# Mutating a minibinder against a Golgi to ER traffic protein 4-like protein

Target, a Golgi to ER traffic protein 4-like protein from Mesangiospermae: MLFFYRWSAEFGAHRYGSPELHEMLADYMYSQSPEVDMVKVSFHFVRGRNLKKFASTIINFMGKCYPGEDDLAIARAILMYLSLGNLRDANKLMDEVEKEMQSKNLDFPLSELMQFVNYLLLTLQRDALPLFNMLRQSYKSSTERDPLFNELLDEVAKKFYGVQRKNPLQGMFGDIFKMMGDE

Starting minibinder, 70 residues: MPRLSIRDIYDLLKKALSSDDSSSSSSSSSSSSSSSDEDIKEVRDLLDSLPDEQERKDFLKYIERKMKEE

Folding the sequences together gives this model.
């Protein structure tokens, strides 16, 4: 079976489990924890269908972040959508966050990381693996701000360009969820 | 594909959390025929996000509360 590295967004509605259950689990985890594990919350939201709730949750979480860390929450969510091969919902989430922040008179983060994310979304619309690799090299200081980002970007390369390497990440992909749950 | 209702999610969650209850097999035979073993396994895999048993019970109560708010 080739499910973990194939692009199947249209047929994969139940590939990652029930979207409704994922949405409720994400909402529960966000509402119940005094120390929110936004990695776990985002993991489940990207497997759901409620983009508006996800955007609102991200914006609420950004209000709890230290200054200069709120761009990480948006970038992580976008990269998680992209790691599933879901460019459509990644773009929709970006639009929804920007729209809701504007309506609340909140400033959207202007950082090198957010610049990278915007260029990444444009690059993935094209068969442009050399440009993808160049973006990762050019923005390395931004993507190293969170050790999860390079693992997500490796999965993005796999989903969009079919780049597959012998590495422990494929054998550990099920364990990445558990590792994220430890924090 | 049919969407799961909040009631369906609640029923699946109850089954997944009480899977060691063998005494109710006759009364739950019709509901188990409507739920696949794969669906129950999926719920258990997702509950790995909630490793503490108390959190799993609290999640079930959370779903129950959301069901009433519908």
């Amino acid at each position: 079976m080739l499910f973990f590295y194939r692009w199947s967004a249209e047929f994969g509605a139940h590939r990652y489990g029930s979207p409704e259950l994922h949405e409720m689990l994400a909402d529960y985890m966000y509402s119940q924890s005094p120390e929110v594990d936004m990695v776990k919350v985002s993991f489940h939201f990207v497997r759901g269908r409620n983009l508006k709730k996800f955007a609102s949750t991200i914006i609420n979480f950004m209000g709890k972040c230290y200054p200069g860390e709120d761009d990480l929450a948006i970038a992580r969510a976008i990269l998680m959508y992209l790691s599933l091969g879901n460019l459509r919902d990644a773009n929709k989430l970006m639009d929804e966050v920007e729209k809701e922040m504007q309506s609340k008179n909140l400033d959207f983060p202007l950082s090198e990381l957010m610049q990278f994310v915007n260029y990444l979304l444009l690059t993935l619309q094209r068969d442009a693996l050399p440009l993808f690799n160049m973006l990762r090299q050019s923005y390395k200081s931004s993507t190293e701000r969170d050790p999860l980002f390079n693992e997500l970007l490796d999965e993005v390369a796999k989903k969009f360009y079919g780049v597959q390497r012998k590495n422990p990440l494929q054998g550990m992909f099920g364990d990445i969820f558990k590792m994220m749950g430890d924090e | 594909m049919p969407r799961l209702s909040i009631r369906d999610i609640y029923d699946l969650l109850k089954k997944a959390l009480s899977s060691d209850d063998s005494s109710s097999s006759s009364s739950s035979s019709s509901s188990s025929s409507s739920s696949s073993d794969e669906d129950i396994k999926e719920v258990r895999d997702l509950l790995d996000s909630l490793p503490d048993e108390q959190e799993r019970k609290d999640f079930l109560k959370y779903i129950e509360r959301k069901m009433k708010e519908e």

The site centres on a target helix presenting Leu21, Met24, Leu25 and Tyr28, a hydrophobic strip edged by the acidic Glu20 and Asp27. The target's Gly17 and Ser18 lie in the preceding loop, with Lys40 and His44 on a neighbouring helix.

The starting binder covers this strip with Ile6 and Ile9 from helix 1, Val43 and Leu46 from helix 2, Leu50 from a loop, and Phe59, Tyr62 and Ile63 from helix 3. Each variant is made from, and compared with, the best design so far, called the parent. All structures and outcomes here are computed predictions, untested by experiment.

## R3K

R3K yields a binder predicted to be equivalent to the parent. Arg3, in the binder's N-terminal loop, forms a salt bridge with target Glu20 but sits near the positive target Arg49. Lysine only grazes Glu20, and binder Leu50 loses target Met29. Giving up both an attraction and a repulsion may roughly cancel out. The parent stays.

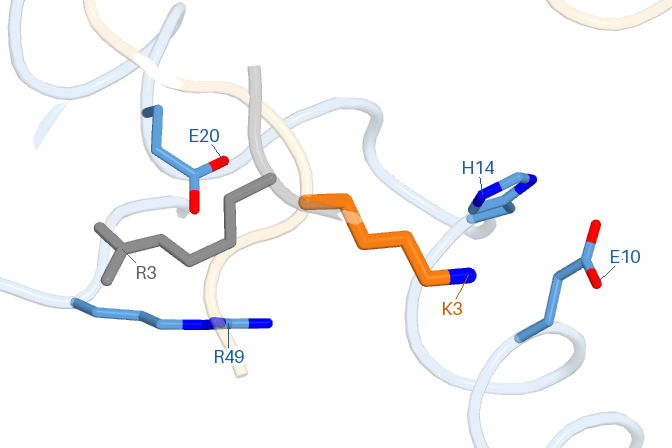
R3K, with the old side chain in gray, the new one in orange and target residues, including Glu20 and Arg49, in blue. The close-ups each come from a single predicted structure, whose polar contacts are dashed; the discussion ignores those that don't recur across predictions.

## L46Y/L50I

The L46Y/L50I variant is one to drop: it is predicted to bind far worse. In the parent, Leu46 rests against target Leu21 and His22, and Leu50 against target Leu25, Tyr28 and Met29. The variant cannot be placed reliably. A bulky tyrosine or a β-branched isoleucine may fit poorly here, but their effects are not separated.

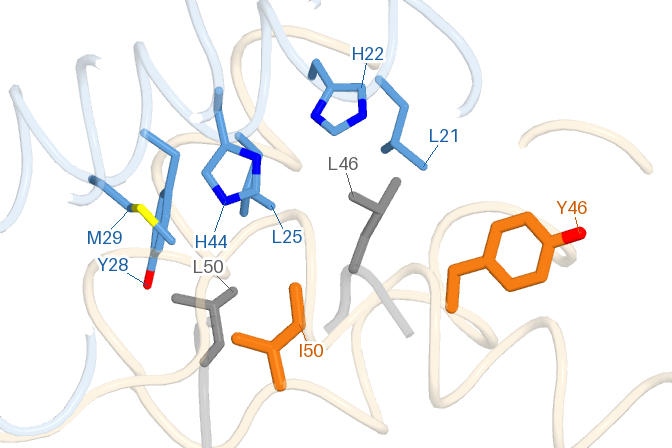
L46Y/L50I laid onto the parent's pose, with target Leu21, His22, Leu25 and Tyr28.

## P2S

Note on P2S: predicted affinity stays about as it is. Neither proline nor serine at this binder loop position keeps a lasting hold on the target, which may explain the tolerance. A backbone hydrogen bond between binder Ser49 and target Lys40 disappears without evident cost. Pro2 is retained.

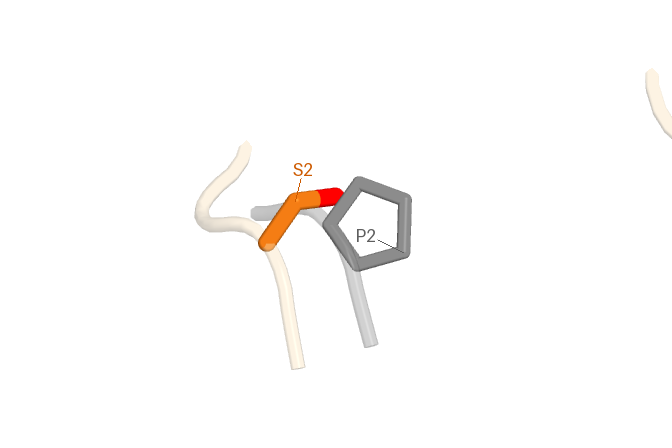
P2S, with no target residue near enough to be drawn.

## E42D

E42D appears inconsequential for modelled binding. Glu42, on binder helix 2, lies against target Gly17 and hydrogen-bonds to the backbone of target Ser18. The shorter aspartate only brushes Gly17. Keeping the negative charge may matter more than keeping that bond. The parent is unchanged.

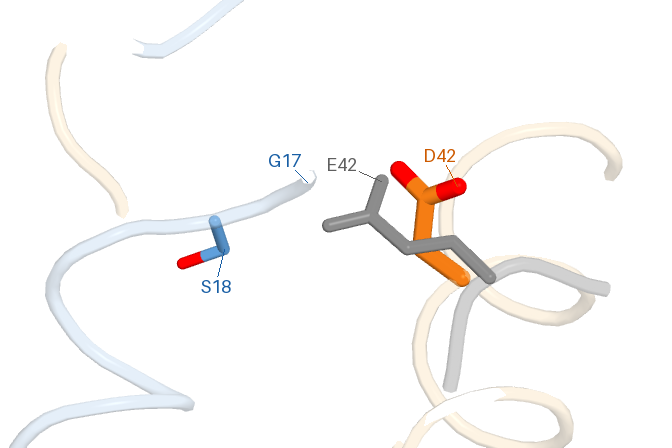
E42D beside target Gly17 and Ser18.

## L4Y/I63L

L4Y/I63L yields a looser predicted binder and is discarded. The parent's Leu4, in the N-terminal loop, skims target Ser18 and Glu20, while its Ile63 leans on target Met24. The variant's placement is too uncertain to read new contacts, and neither mutation can be blamed alone.

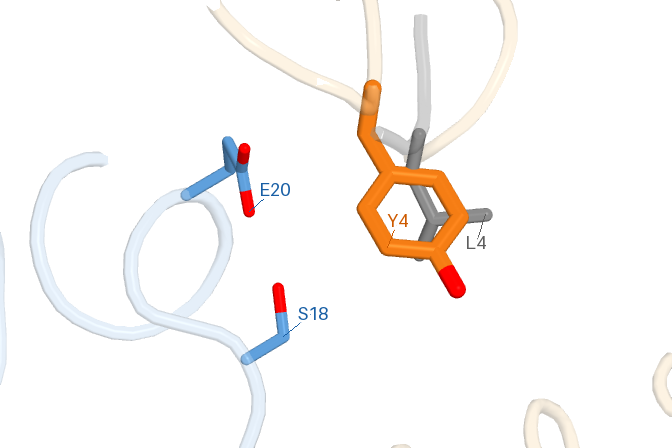
L4Y with target Ser18 and Glu20.

## I63K

The I63K variant is dropped, with far worse predicted binding. Isoleucine on binder helix 3 offers target Met24 a nonpolar neighbour, and with lysine no dependable binding mode emerges. A likely reason is the cost of bringing a charge against the hydrophobic strip.

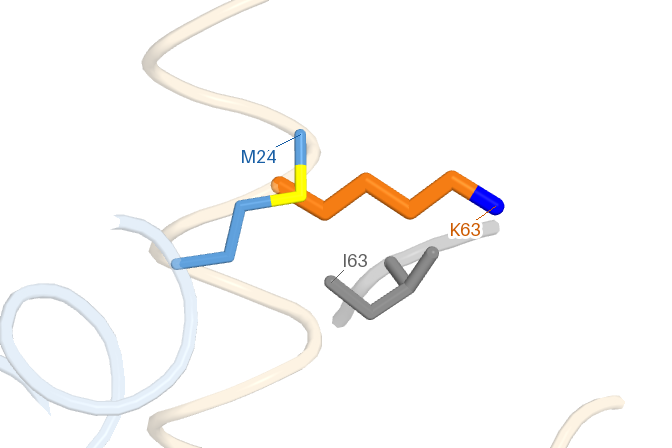
I63K laid onto the parent's pose, next to target Met24.

## L4F

Note on L4F: predicted affinity improves. Where leucine hardly reaches the target, phenylalanine settles against target Ser18 and Leu21, plausibly extending the hydrophobic cover to the end of the strip.

The binder's loop also adjusts: Pro2 meets target Glu20, and Arg3 gains a backbone hydrogen bond to that residue while leaving target Arg49. Binder Phe59 loses target Leu21. L4F becomes the parent.

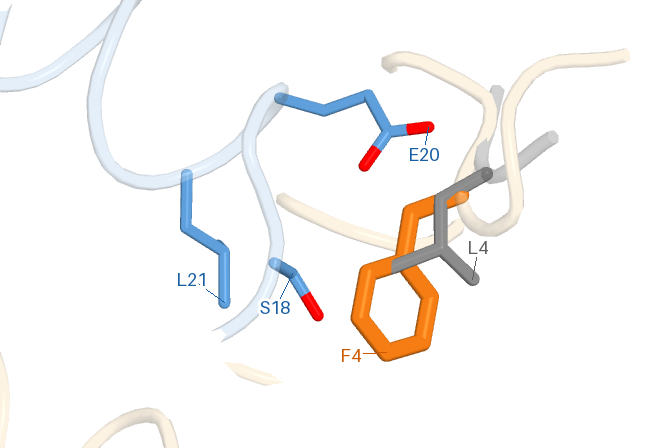
L4F, with the old binder laid onto the new pose, among target Ser18, Glu20 and Leu21.

## Y62H

Y62H appears severely detrimental to modelled binding and is rejected. Tyr62, on binder helix 3, hydrogen-bonds to target Asp27 and lies against both it and target Tyr28. The histidine variant has no reliable pose. Its smaller, more polar ring probably cannot supply the same reach and packing.

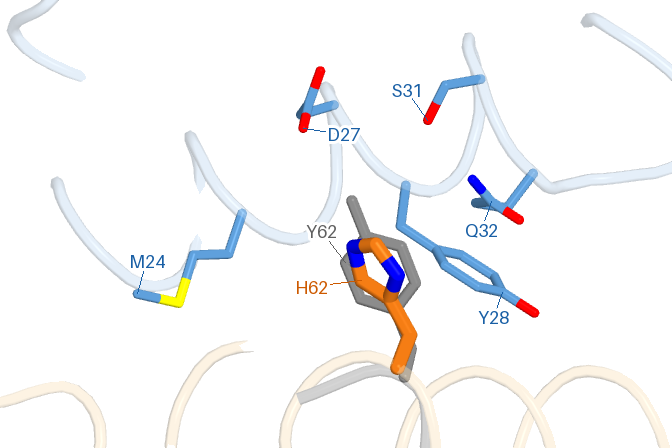
Y62H with target Met24, Asp27, Tyr28 and Gln32.

## E42N

E42N yields a binder predicted to be looser, so Glu42 stays. In this parent the glutamate hydrogen-bonds to the backbone and side chain of target Ser18 and touches target Leu21. Asparagine merely grazes target Gly17.

Binder Leu46 also loses target Leu25, although binder Ile9 and Phe59 pick up target Met24 and Leu21, respectively. Since the similarly short aspartate is tolerated in the starting design, lost charge is a likelier cause than length alone.

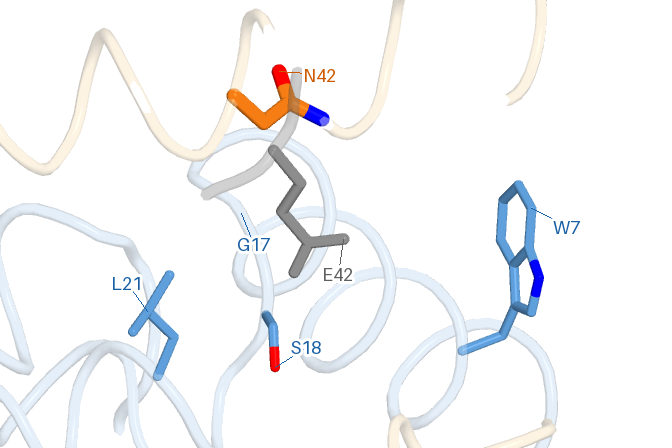
E42N with target Trp7, Gly17, Ser18 and Leu21.

## E38Q/E42Q

The E38Q/E42Q variant is set aside: it is predicted to bind worse. Position 38, on binder helix 2, has no persistent target partner before or after. Gln42 matches glutamate in length, yet trades the bonds to target Ser18 for a faint touch on Gly17.

The backbone bond from binder Arg3 to target Glu20 goes too, as does the contact of binder Leu46 with target Leu25. This fits a preference for an acid at 42, though E38Q may contribute.

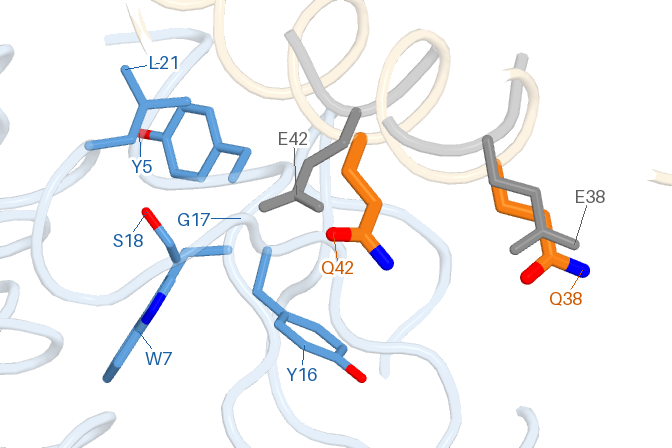
E38Q/E42Q with target residues including Gly17, Ser18 and Leu21.

## F59G/Y62H

Note on F59G/Y62H: predicted affinity weakens greatly, and the parent stands. Binder Phe59 spans target Met24, Leu25 and Tyr28, a turn away from binder Tyr62. The variant has no trustworthy placement. Glycine removes the ring and tends to destabilise helices, but Y62H alone is already very damaging, so the cost of F59G is unknown.

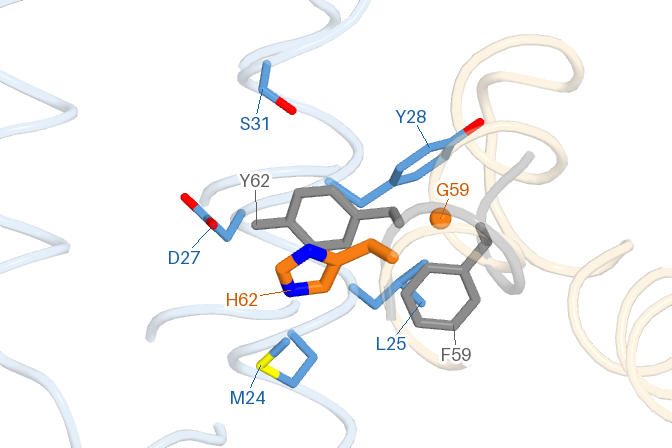
F59G/Y62H laid onto the parent's pose, with target Met24, Leu25, Asp27 and Tyr28.

## E38R/D58N

E38R/D58N appears beneficial to modelled binding, and both mutations are carried forward. Binder Arg38, like the glutamate it replaces, makes no stable target contact. Asn58, on binder helix 3, rests on target Tyr28 as aspartate does, while binder Glu55 gains a hydrogen bond to that tyrosine.

The pair makes the binder less negative, which may suit a site edged by acids. Neither mutation can take the credit alone.

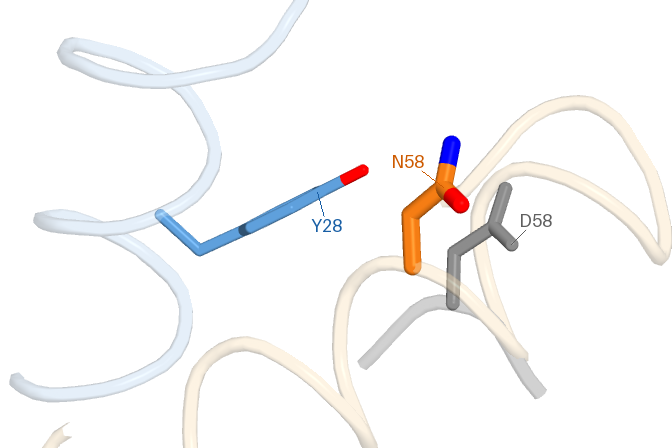
D58N against target Tyr28.

## R3K/F4L

R3K/F4L yields a looser predicted binder and is not kept. Restoring leucine swaps the ring's packing against target Ser18 and Leu21 for glancing contact with Ser18 and Glu20. Binder position 3 goes from brushing target Glu20 to sitting near the like charge of target Arg49, and binder Leu46 loses target Leu25. Given the earlier single mutations, losing Phe4 is the likelier cause.

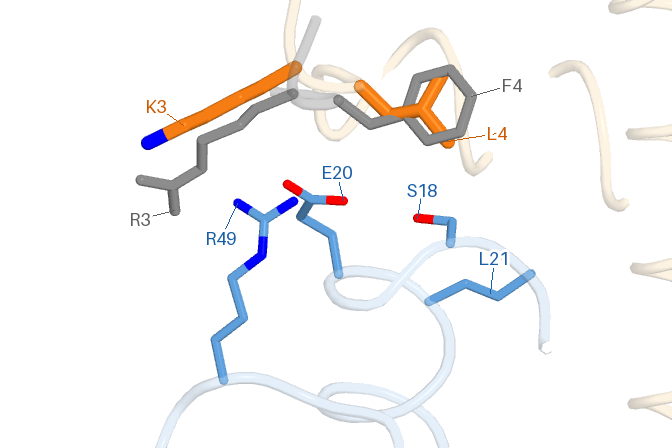
R3K/F4L with target Ser18, Glu20, Leu21 and Arg49.

## L50W/K66H

The L50W/K66H variant is dropped: computed binding is far worse. In the parent, Leu50 nestles against target Leu25 and Tyr28, and Lys66 on helix 3 touches target Met24. No convincing pose remains. Tryptophan may be too large for the leucine's space, though K66H could share the blame.

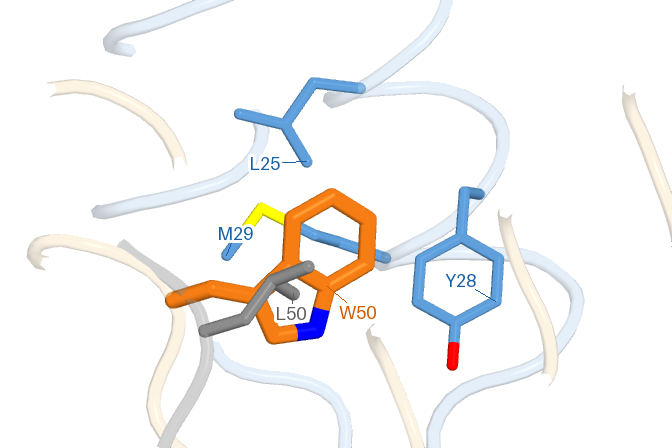
L50W laid onto the parent's pose, with target Leu25, Tyr28 and Met29.

## I63A

Note on I63A: predicted affinity improves, making this the new parent. Alanine on binder helix 3 scarcely reaches target Met24, which isoleucine contacts directly, so the contacts do not explain the gain. Read alongside I63K, the result suggests that this position needs little bulk but tolerates a long, charged side chain poorly.

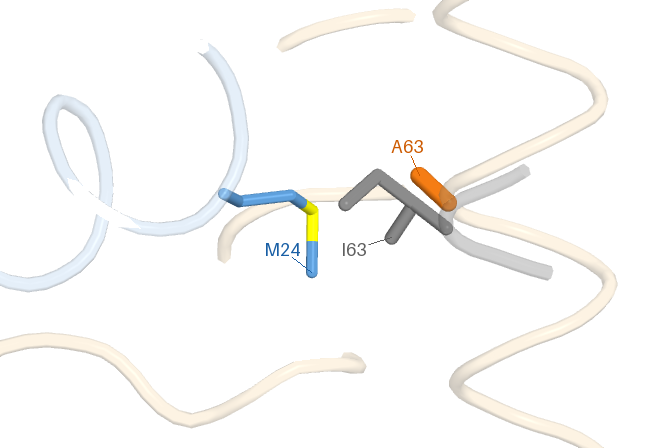
I63A next to target Met24.

## R3K/I6T

R3K/I6T appears beneficial to predicted binding, and both mutations enter the parent. Thr6, on binder helix 1, gives up most of isoleucine's contact with target Met24. Binder Lys3 keeps the backbone hydrogen bond to target Glu20. Binder Phe4 adds its own backbone bond and packing to that glutamate, while binder Pro2 loses its packing there.

The loop may therefore be better seated. R3K alone is neutral in the starting design, but neither mutation is isolated in this parent.

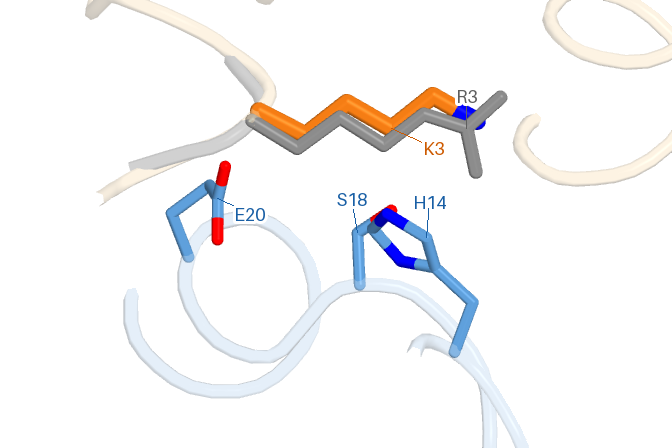
R3K, with the old binder laid onto the new pose, near target His14, Ser18 and Glu20.

## P2R/L46I

P2R/L46I yields a binder expected to be looser, so the parent stays. Ile46, on binder helix 2, keeps target Leu21 and His22 but misses Leu25. Binder Arg2, like proline, only skims target Glu20. Binder Lys3 and Phe4 lose their backbone bonds to that residue, and Phe4 its packing against it.

Binder Phe59 regains target Leu21 and binder Tyr62 bonds to target Asp27, apparently without compensating. Either mutation could be responsible.

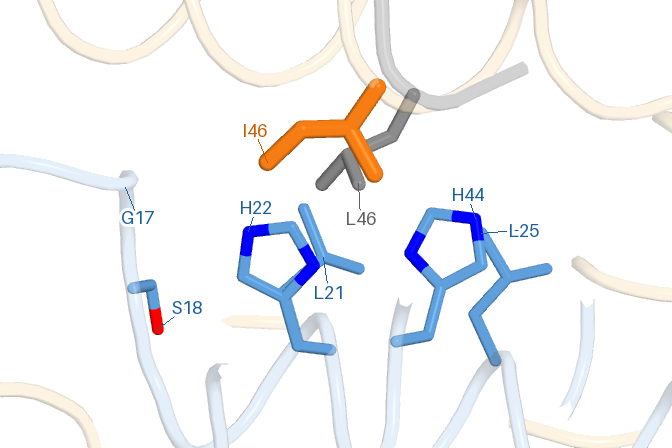
L46I with target residues including Leu21, His22 and Leu25.

## The resulting design

The best design carries R3K/L4F/I6T/E38R/D58N/I63A. It is predicted to bind far better than the start, with a confidently modelled interface.

Final sequence: MPKFSTRDIYDLLKKALSSDDSSSSSSSSSSSSSSSDRDIKEVRDLLDSLPDEQERKNFLKYAERKMKEE

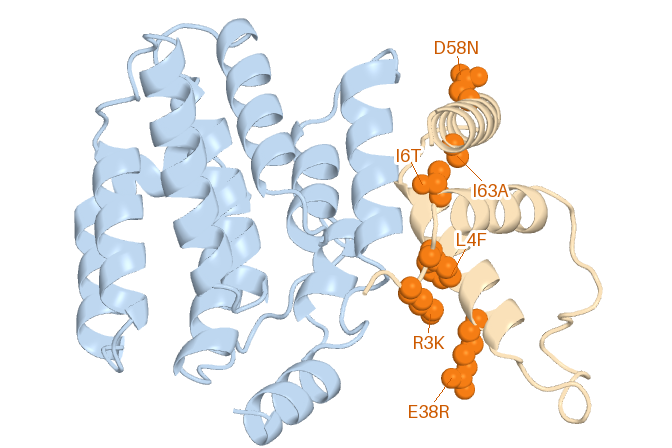
The whole final complex, with the target in pale blue, the binder in pale orange and side chains that differ from the start as orange spheres.

## What this target wants from a binder

The predictions favor nonpolar cover over target Leu21, Met24, Leu25 and Tyr28. On the binder, that means phenylalanine at 4, tyrosine at 62 and, on the evidence of paired mutations, leucines at 46 and 50. Binder Ile9, Val43 and Phe59 complete the cover, though none is varied alone.

At the rim, they favor an acid at binder position 42 near target Ser18, and an N-terminal loop whose backbone bonds to target Glu20. Binder Ser49 adds hydrogen bonds to target Lys40 and His44, and binder Glu55 to target Tyr28 and Ser33. Alanine suits binder position 63, while E38R/D58N and R3K/I6T are supported as pairs.

The predictions argue against lysine at binder position 63, histidine at 62 and a neutral amide at 42. More tentatively, they also disfavor large aromatic or β-branched replacements for the binder's leucines at 46 and 50.